How does a small protein hold on to a surface crowded with negative charge? Our site, on the probable GTP-binding protein EngB from Pseudothermotoga, is mostly helical, with many glutamates set among aromatic and aliphatic side chains. A partner has to accommodate those carboxylates, which are costly to strip of water, while finding nonpolar surface to rest against.

The target sequence: MLVGSARFLIAARSVEQFPQPLEGEVCFAGRSNVGKSTLLNILFNQKLAKVSKTPGKTRTINFYLVNERYYFVDLPGYGYAAVSKAERQQWKKLIENYFSLRKDEIKLSVLLVDSRLTAQESDKIFVEYCEYYGLNLLIVLSKTDKLSEAQLKKVVQYFSDEFGSEVIPYSALTRRGVKEIVNRLAQALE

Our starting minibinder, 64 residues long: MTEEEREMLHALKKAFRARRHARVQLGKNDPAADADLAATIAEARRRGFTEDEIENFRKRYGKV

Structure prediction before any mutation:
């Protein structure tokens, strides 16, 4: 079992609020409403990650302490709602600061992508940050219960080729891929 | 990451993918893609990209 204990630690708005590094961390990213909080709560086996946030005027990086040894790091969602250009730049700066400061501590970056969509510009930008900082990347395709097996096979290949990354199809409804995600996270933190 | 660095990353990705596509999907060498990749790598070096950074792109996008 990957997660023996988990608790919320801090919602960081700036680098001064980042907790001291531990034995490693895994970050989670994706567009708003892609299902990131649901996946995190499945991994925690409890409802720690809040599904509903104050309307998107404030962006934080949420650190969860896992097994008293690791962080799961919930990066703020992007790419939805009427977000000002200034708020988008603040998001980019916070993510840039996190990656630049923690690149040696991040064992895996997990990007959730809606399986029904092609690669979106915001997802491409996140992958570019992973490329730039040399970070390991896992693509988790969400909402795969909406696709036939034939469609899913093509989408897996598309994202694997597009992002040069391992891809795990996942569904919160059917629990498809949860075991594979857990195994991959365990491997990254070992 | 600067916009210039982002443009160089895009160029590397594109060049490695084009060569891989020819070799893997079409089963043949493409001398234009090979030449473009070589030129793109040379430009990345001139811009200060390290061999490790370039190799990460080869591993991610260019394996045949």
């Amino acid at each position: 079992m990957l997660v023996g204990s988990a608790r919320f630690l801090i919602a960081a708005r700036s680098v001064e609020q980042f907790p001291q590094p531990l034995e490693g961390e895994v970050c989670f990213a994706g567009r708003s409403n892609v299902g990131k909080s649901t996946l995190l709560n499945i991994l925690f086996n409890q409802k720690l990650a809040k599904v509903s946030k104050t309307p998107g005027k404030t962006r934080t990086i949420n650190f969860y302490l896992v097994n008293e040894r690791y962080y799961f790091v919930d990066l703020p969602g992007y790419g939805y709602a009427a977000v000002s250009k200034a708020e988008r730049q603040q998001w980019k700066k916070l993510i840039e600061n996190y990656f630049s400061l923690r690149k040696d501590e991040i064992k895996l970056s997990v990007l959730l992508v809606d399986s029904r969509l092609t690669a979106q510009e915001s997802d491409k930008i996140f992958v570019e940050y992973c490329e730039y900082y040399g970070l390991n990347l896992l693509i988790v395709l969400s909402k795969t219960d909406k696709l036939s097996e034939a469609q899913l096979k093509k989408v897996v290949q598309y994202f694997s080729d597009e992002f040069g990354s391992e891809v795990i199809p996942y569904s919160a409804l059917t629990r498809r891929g949860v075991k594979e995600i857990v195994n991959r996270l365990a491997q990254a933190l070992e | 990451m600067t916009e210039e660095e982002r443009e160089m990353l895009h160029a590397l990705k594109k060049a490695f993918r084009a060569r891989r596509h020819a070799r893997v999907q079409l089963g043949k060498n493409d001398p234009a893609a090979d030449a473009d990749l070589a030129a793109t790598i040379a430009e990345a070096r001139r811009r200060g990209f390290t061999e490790d950074e370039i190799e990460n792109f080869r591993k991610r996008y260019g394996k045949v």

All the structures and binding effects we discuss are computational predictions, and none is an experimental result.

The binder begins with helices 1 and 3 facing the target. Its M1 lies against target E128, Y129 and Y132 and makes a backbone hydrogen bond to E96. We compare each candidate with the best design so far, which we call the reference. Mutations are always in the binder.

## Candidate 1: E53H

We begin in helix 3, where E53 has no steady contact with the target.

With histidine here, the design is a far better predicted binder and becomes the reference. H53 packs against target Y132 and hydrogen-bonds to its backbone, while binder L9 gains contact with target E128. The likely benefit is twofold: a negative charge leaves the neighborhood of an acidic surface, and a ring arrives that can both pack and hydrogen-bond.

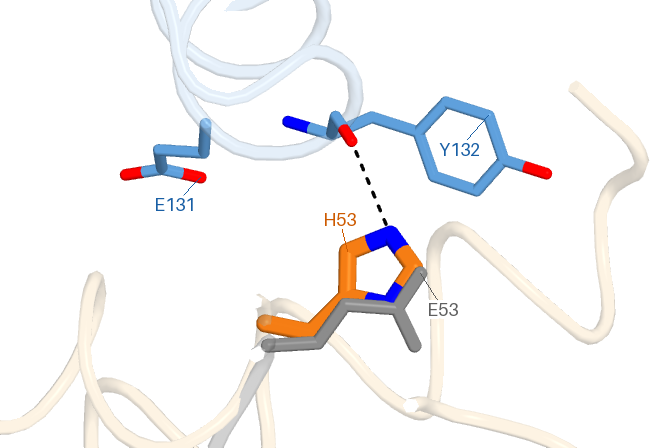
E53H near target E131 and Y132, with the old side chain in gray, the new one in orange and target residues in blue. In every panel, a dashed line is a polar contact in that particular model; a bond that most other predictions lack is treated as absent in the text.

## Candidate 2: L9K/H53S/N56T

L9 rests on target E128 and Y132, H53 holds Y132, and N56 hydrogen-bonds to the backbone of target E131.

The predicted effect is strongly negative, and the binder cannot be placed reliably. Lysine might seem suited to an acidic target, but here it replaces a hydrophobic contact just as serine removes the histidine ring. We cannot divide the blame among the mutations.

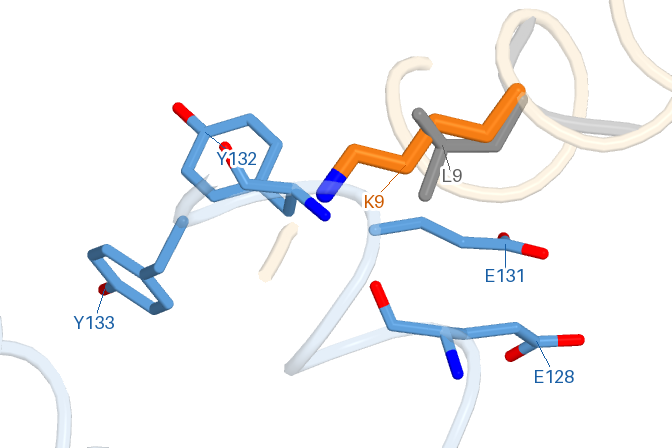
L9K near target E128, E131, Y132 and Y133, overlaid on the reference pose.

## Candidate 3: H10R/R17M/F57H

H10 packs against target E128 and hydrogen-bonds to it. R17 only grazes target D161 and E162, and F57 lies on E131.

This candidate outperforms the reference in silico, so all three mutations carry forward. R10 forms salt bridges with target E121 and E128, M17 brushes D161, and H57 keeps the packing on E131. Binder R6 also gains contact with target I125, and L9 with E131. Arginine's reach and charge offer a plausible explanation, although this comparison does not isolate it.

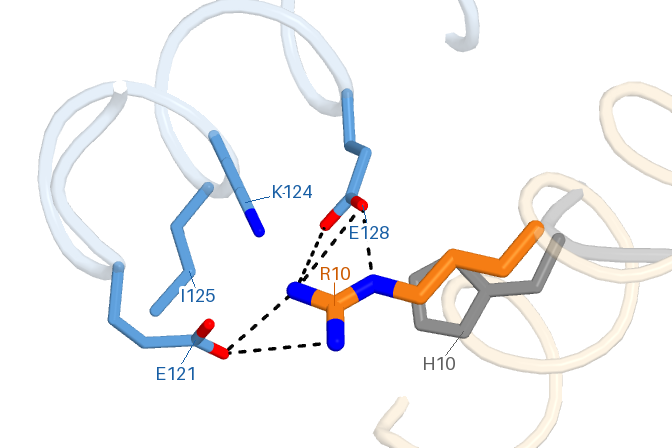
H10R among target E121, K124, I125 and E128.

## Candidate 4: E5F/L9A/K13V

In helix 1, E5 hydrogen-bonds to target Y132 and packs against it. L9 touches target E128, E131 and Y132, while K13 binds E162 through a salt bridge and a backbone hydrogen bond.

The variant is predicted to bind much worse, with no dependable pose. Phenylalanine and valine cannot supply the old polar bonds, and alanine offers little packing surface. Any of these losses could matter.

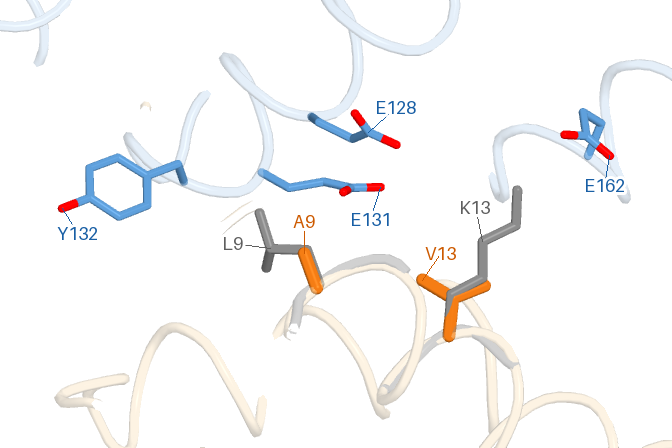
L9A and K13V with target E128, E131, Y132 and E162, overlaid on the reference pose.

## Candidate 5: A33V/F49L/R60S

A33, in helix 2, has no lasting target contact, and loop residue F49 just skims target Y132. R60 lies against target E131, F163 and G164, hydrogen-bonding to the F163 backbone.

Together these mutations are expected to help, and this becomes our reference. L49 now packs on Y132, S60 merely grazes G164, and V33 stays off the interface. Elsewhere, the M1 backbone bonds to target Y133, E3 pairs with target K92, and K13 packs on E162. Binder R6 loses its salt bridge to E121, and L9 its contact with E131. Perhaps a better fit around Y132 outweighs the lost arginine contacts, but no single mutation can take the credit.

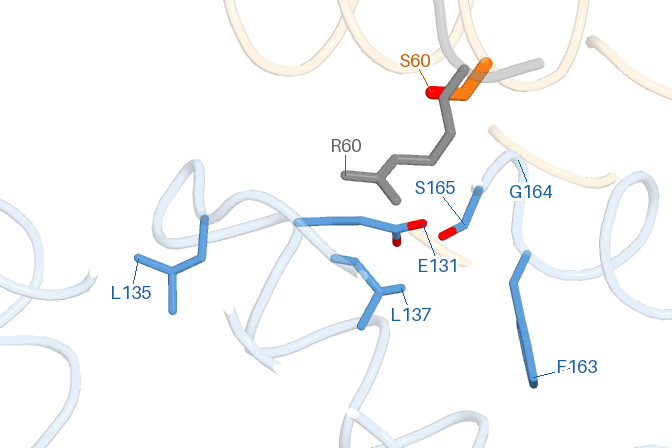
R60S near target E131, L135, F163 and G164.

## Candidate 6: R6I/L9Q/M17N

R6 packs on target I125 and E128 and forms a salt bridge with the latter. L9 sits against target Y132, and M17 hardly reaches D161.

We get a much poorer predicted binder, without a trustworthy pose. Removing a charge pair while making a hydrophobic contact polar probably costs more than altering the peripheral methionine.

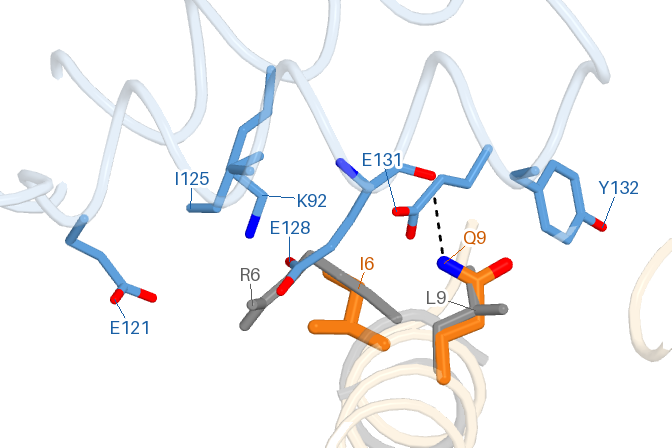
R6I and L9Q with target I125, E128, E131 and Y132.

## Candidate 7: R10H/H53M/Y61M

R10 bridges target E121 and E128, and H53 engages Y132. Y61 packs on target E131, F163 and G164, with hydrogen bonds to E131 and the F163 backbone.

This combination is expected to hurt badly, and its placement is uncertain. Earlier designs docked with histidine at position 10, so that mutation alone seems an incomplete explanation. The methionines also give up rings and hydrogen bonds.

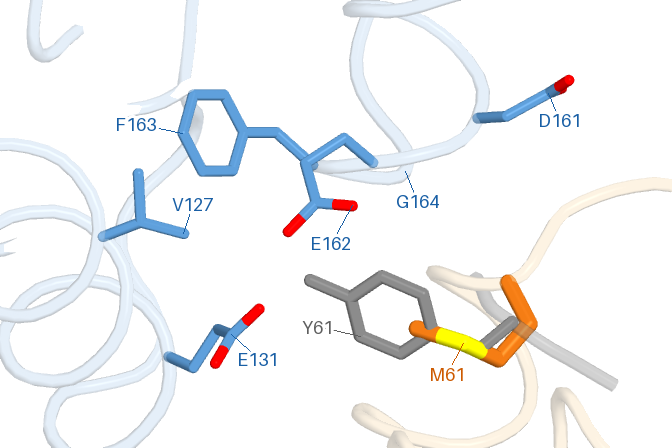
Y61M near target E131, F163 and G164, overlaid on the reference pose.

## Candidate 8: E5Y

Now we change only E5, which packs against target Y132 and hydrogen-bonds to it.

The candidate underperforms in silico by a wide margin. Y5 still touches Y132, but the hydrogen bond disappears, as do the packing of binder L49 on Y132 and the salt bridge from binder E3 to target K92. Glutamate probably supplies a well-placed acceptor that the bulkier ring cannot reproduce. An acidic residue can therefore be useful even on this acidic target.

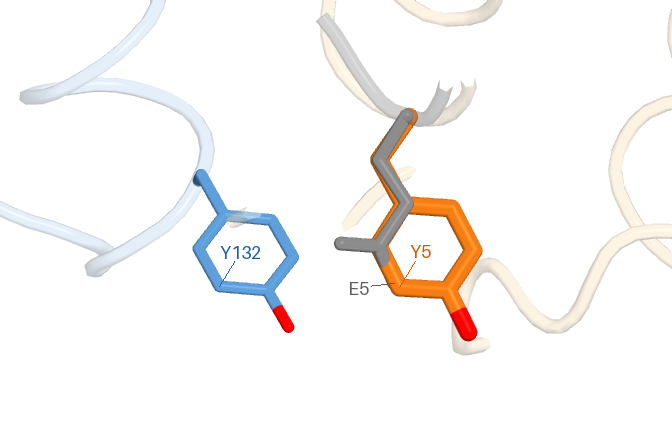
E5Y beside target Y132.

## Candidate 9: R6L/L49A/Y61Q

R6 contacts target I125 and E128, L49 leans on Y132, and Y61 spans E131, F163 and G164.

Predicted binding is far worse, and no convincing complex emerges. A charge, a hydrophobic contact and an aromatic ring go at once, which may weaken several parts of the interface together.

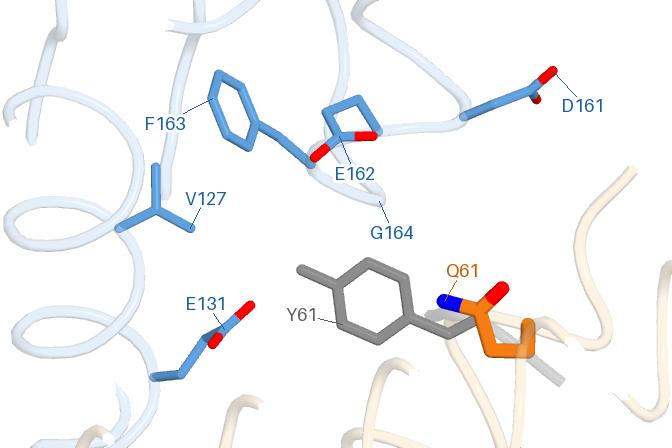
Y61Q near target E131, F163 and G164, overlaid on the reference pose.

## Candidate 10: R6K/R10K/Y61F

R6 and R10 both pair with target E128, and R10 also with E121. Y61 hydrogen-bonds to target E131 and the F163 backbone.

Conservative as these mutations look, their predicted effect is severely negative, leaving the pose unresolved. Lysine keeps the charge but lacks arginine's broad hydrogen-bonding group, and phenylalanine keeps the ring but lacks the hydroxyl. Either difference could be responsible.

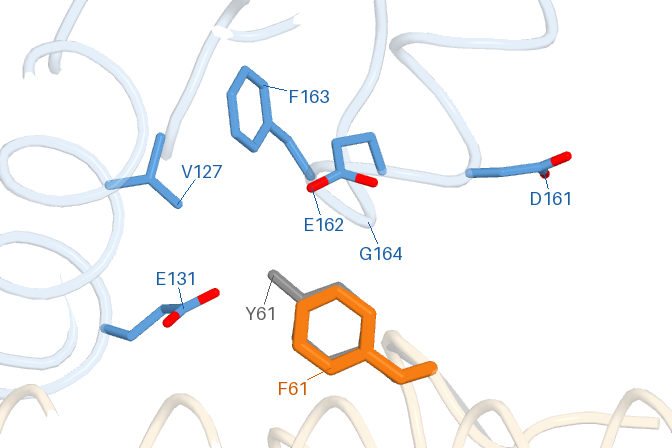
Y61F near target E131, F163 and G164, overlaid on the reference pose.

## Candidate 11: R6L

Here we isolate R6, with its packing on target I125 and E128 and its salt bridge to E128.

Leucine makes a poorer predicted binder. L6 still rests on E128 but loses the salt bridge and the I125 contact. Binder S60 gains packing on target G164, while M1, E3 and L49 let go of target Y133, K92 and Y132, respectively. Arginine seems to contribute both length and charge.

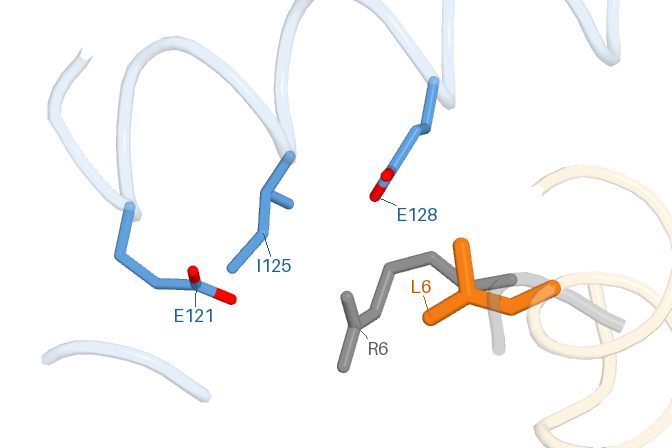
R6L with target E121, I125 and E128.

## Candidate 12: R10K/S60N/Y61R

R10 pairs with target E121 and E128, S60 lightly touches G164, and Y61 lies across E131, F163 and G164.

The design underperforms heavily in silico and has no reliable pose. Extra positive charge is apparently not enough: a flexible arginine may be a poor stand-in for the tyrosine ring, though the other mutations cloud that reading.

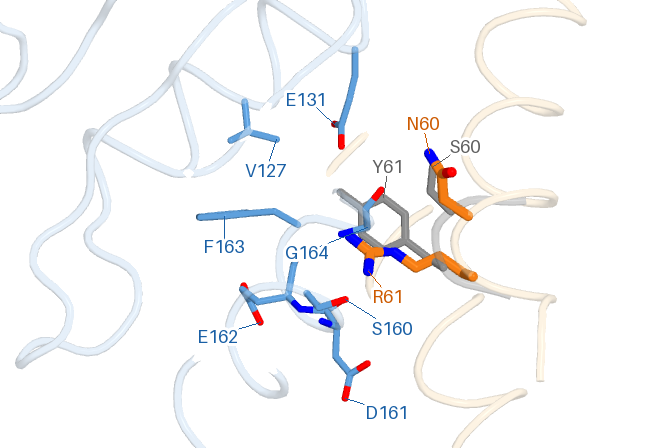
Y61R and S60N near target E131, E162, F163 and G164, overlaid on the reference pose.

## Candidate 13: R10Y/D34A/R47E

Of these residues, only R10 has steady target contacts, its salt bridges to E121 and E128. D34 and R47 belong to helix 2.

We find a large negative predicted effect. Y10 scarcely reaches E128, and A34 and E47 remain off the interface. Binder M1 loses its bond to target Y133, R6 its packing on I125, and K13 its packing on E162. The missing salt bridges are the likeliest cause, although the helix 2 mutations could act indirectly.

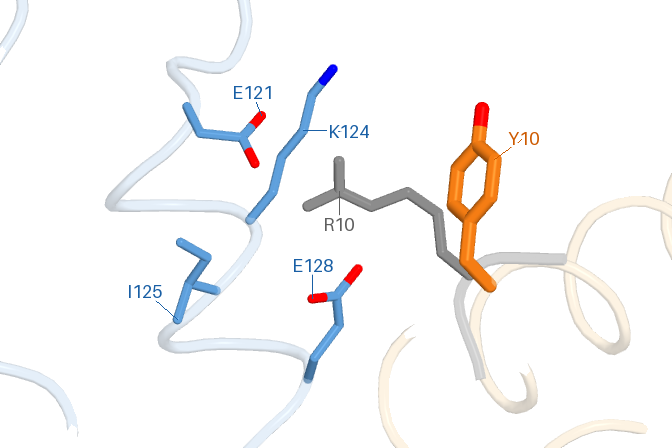
R10Y among target E121, K124, I125 and E128.

## Candidate 14: E5D/L9Q/Y61E

E5 and L9 both contact target Y132, while Y61 hydrogen-bonds to E131 and packs beside F163.

These mutations are expected to hurt greatly, and the binder finds no well-defined position. Aspartate shortens the reach toward Y132, glutamine makes a nonpolar contact polar, and the new glutamate would plausibly repel target E131.

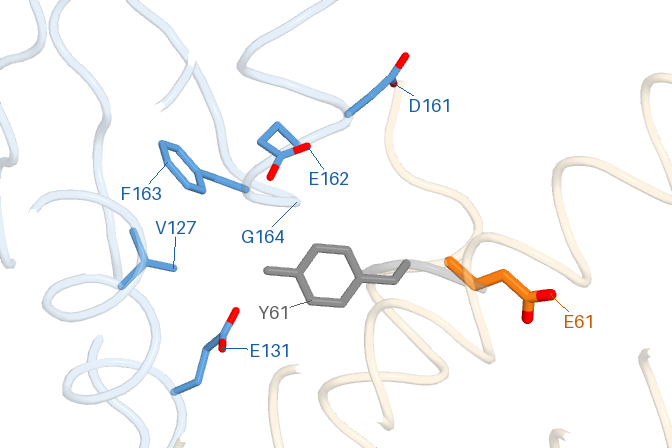
Y61E near target E131, E162, F163 and G164, overlaid on the reference pose.

## Candidate 15: L9V

This time L9, which packs on target Y132, changes alone.

Valine is predicted to bind far worse, and even the pose becomes uncertain. It is still hydrophobic, but shorter, branched closer to the backbone and less comfortable in a helix. We infer that leucine's particular shape matters, consistent with every earlier candidate that replaced it.

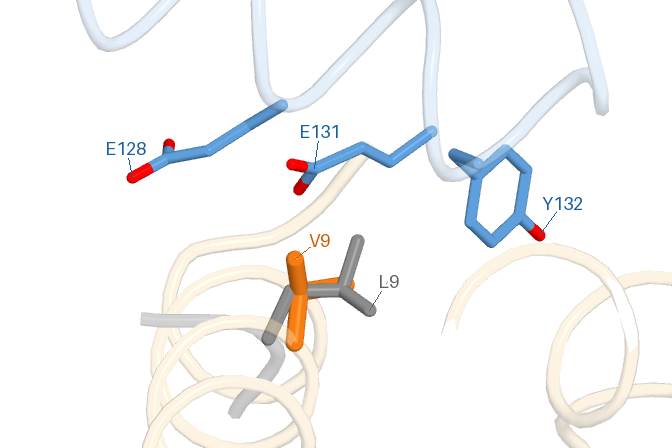
L9V near target E128, E131 and Y132.

## Candidate 16: Y61F

This mutation removes only the hydroxyl of Y61, the residue that packs on target E131, F163 and G164 and hydrogen-bonds to E131 and the F163 backbone.

The result is a far poorer predicted binder, in a shifted pose. F61 retains packing on F163 and G164 but loses the hydrogen bonds and all contact with E131. Binder M1 also parts from target Y133, and L49 from Y132. The hydroxyl appears to help position the whole binder.

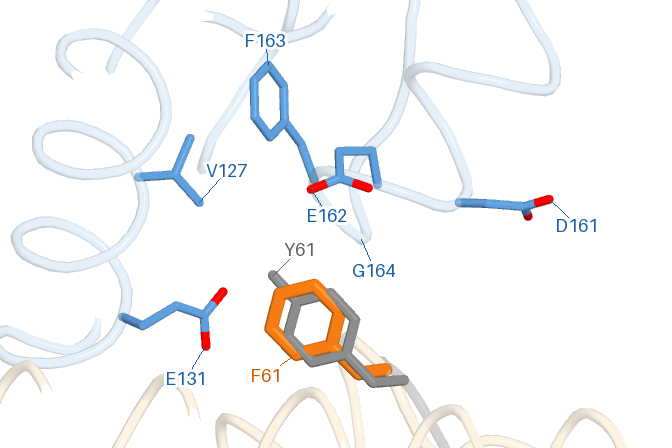
Y61F with target E131, F163 and G164.

## Candidate 17: R6E/L9F/L49V

R6 pairs with target E128 and touches I125, while L9 and L49 both rest against Y132.

In silico, this variant badly underperforms the reference and yields no credible pose. Glutamate would put like charges together, and resizing both leucines may spoil the fit around Y132. These effects cannot be separated here.

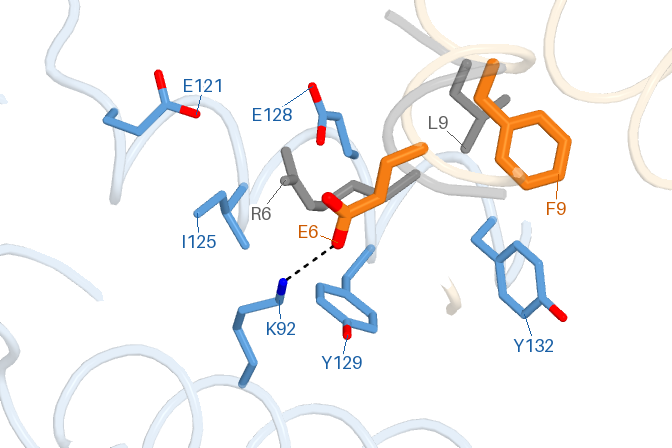
R6E and L9F with target E121, I125, E128 and Y132.

## Candidate 18: R10N

We change R10 by itself, the salt-bridge partner of target E121 and E128.

With asparagine, the design is predicted to bind much worse. N10 makes only glancing contact with E128. Binder R6 picks up a salt bridge to E121 but leaves I125, and S60 packs on target G164; M1 and E3 lose their bonds to target Y133 and K92. A short, neutral side chain apparently cannot span the glutamates, and the neighboring arginine does not make up for it.

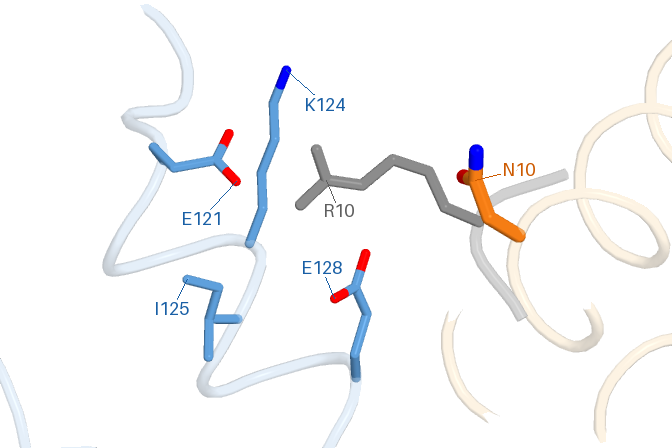
R10N among target E121, K124, I125 and E128.

## What this target wants

The best design is candidate 5, which carries H10R/R17M/A33V/F49L/E53H/F57H/R60S. It is a far better predicted binder than the start, with a confidently modelled interface.

Its sequence: MTEEEREMLRALKKAFMARRHARVQLGKNDPAVDADLAATIAEARRRGLTEDHIENHRKSYGKV

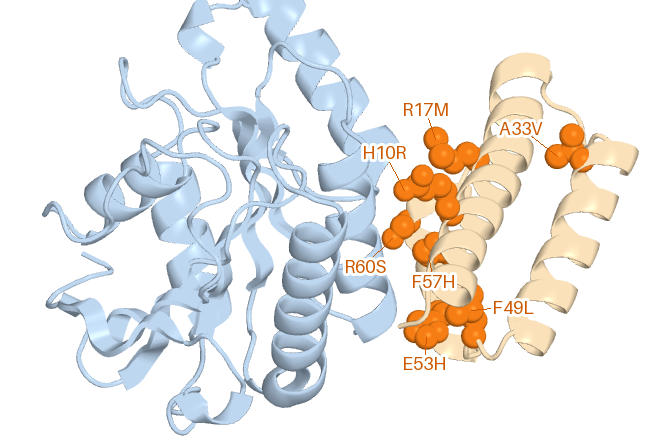
The final complex, with the target in pale blue, the binder in pale orange and side chains that differ from the start as orange spheres.

The predictions favor surrounding target Y132 with closely fitted side chains: leucine at binder position 9, histidine at 53 and a hydrogen-bonding glutamate at 5. M1 and L49 complete that cluster, though neither is tested alone.

For target E121 and E128, they favor long, positive side chains, with arginine at 10 and, more moderately, at 6. Binder K13 pairs with target E162, E3 pairs with K92, and H57 packs on E131, but their individual contributions remain unknown. At position 61 the preference is for tyrosine, whose ring and hydroxyl together engage target E131 and F163.

The predictions argue against shortening L9, placing tyrosine at 5, neutralizing R6 or R10, or removing the Y61 hydroxyl. They also give no support for adding positive charge indiscriminately, since the best design gives up arginines at 17 and 60. What they favor is charge that reaches a specific partner, supported by snug packing and well-placed hydrogen bonds.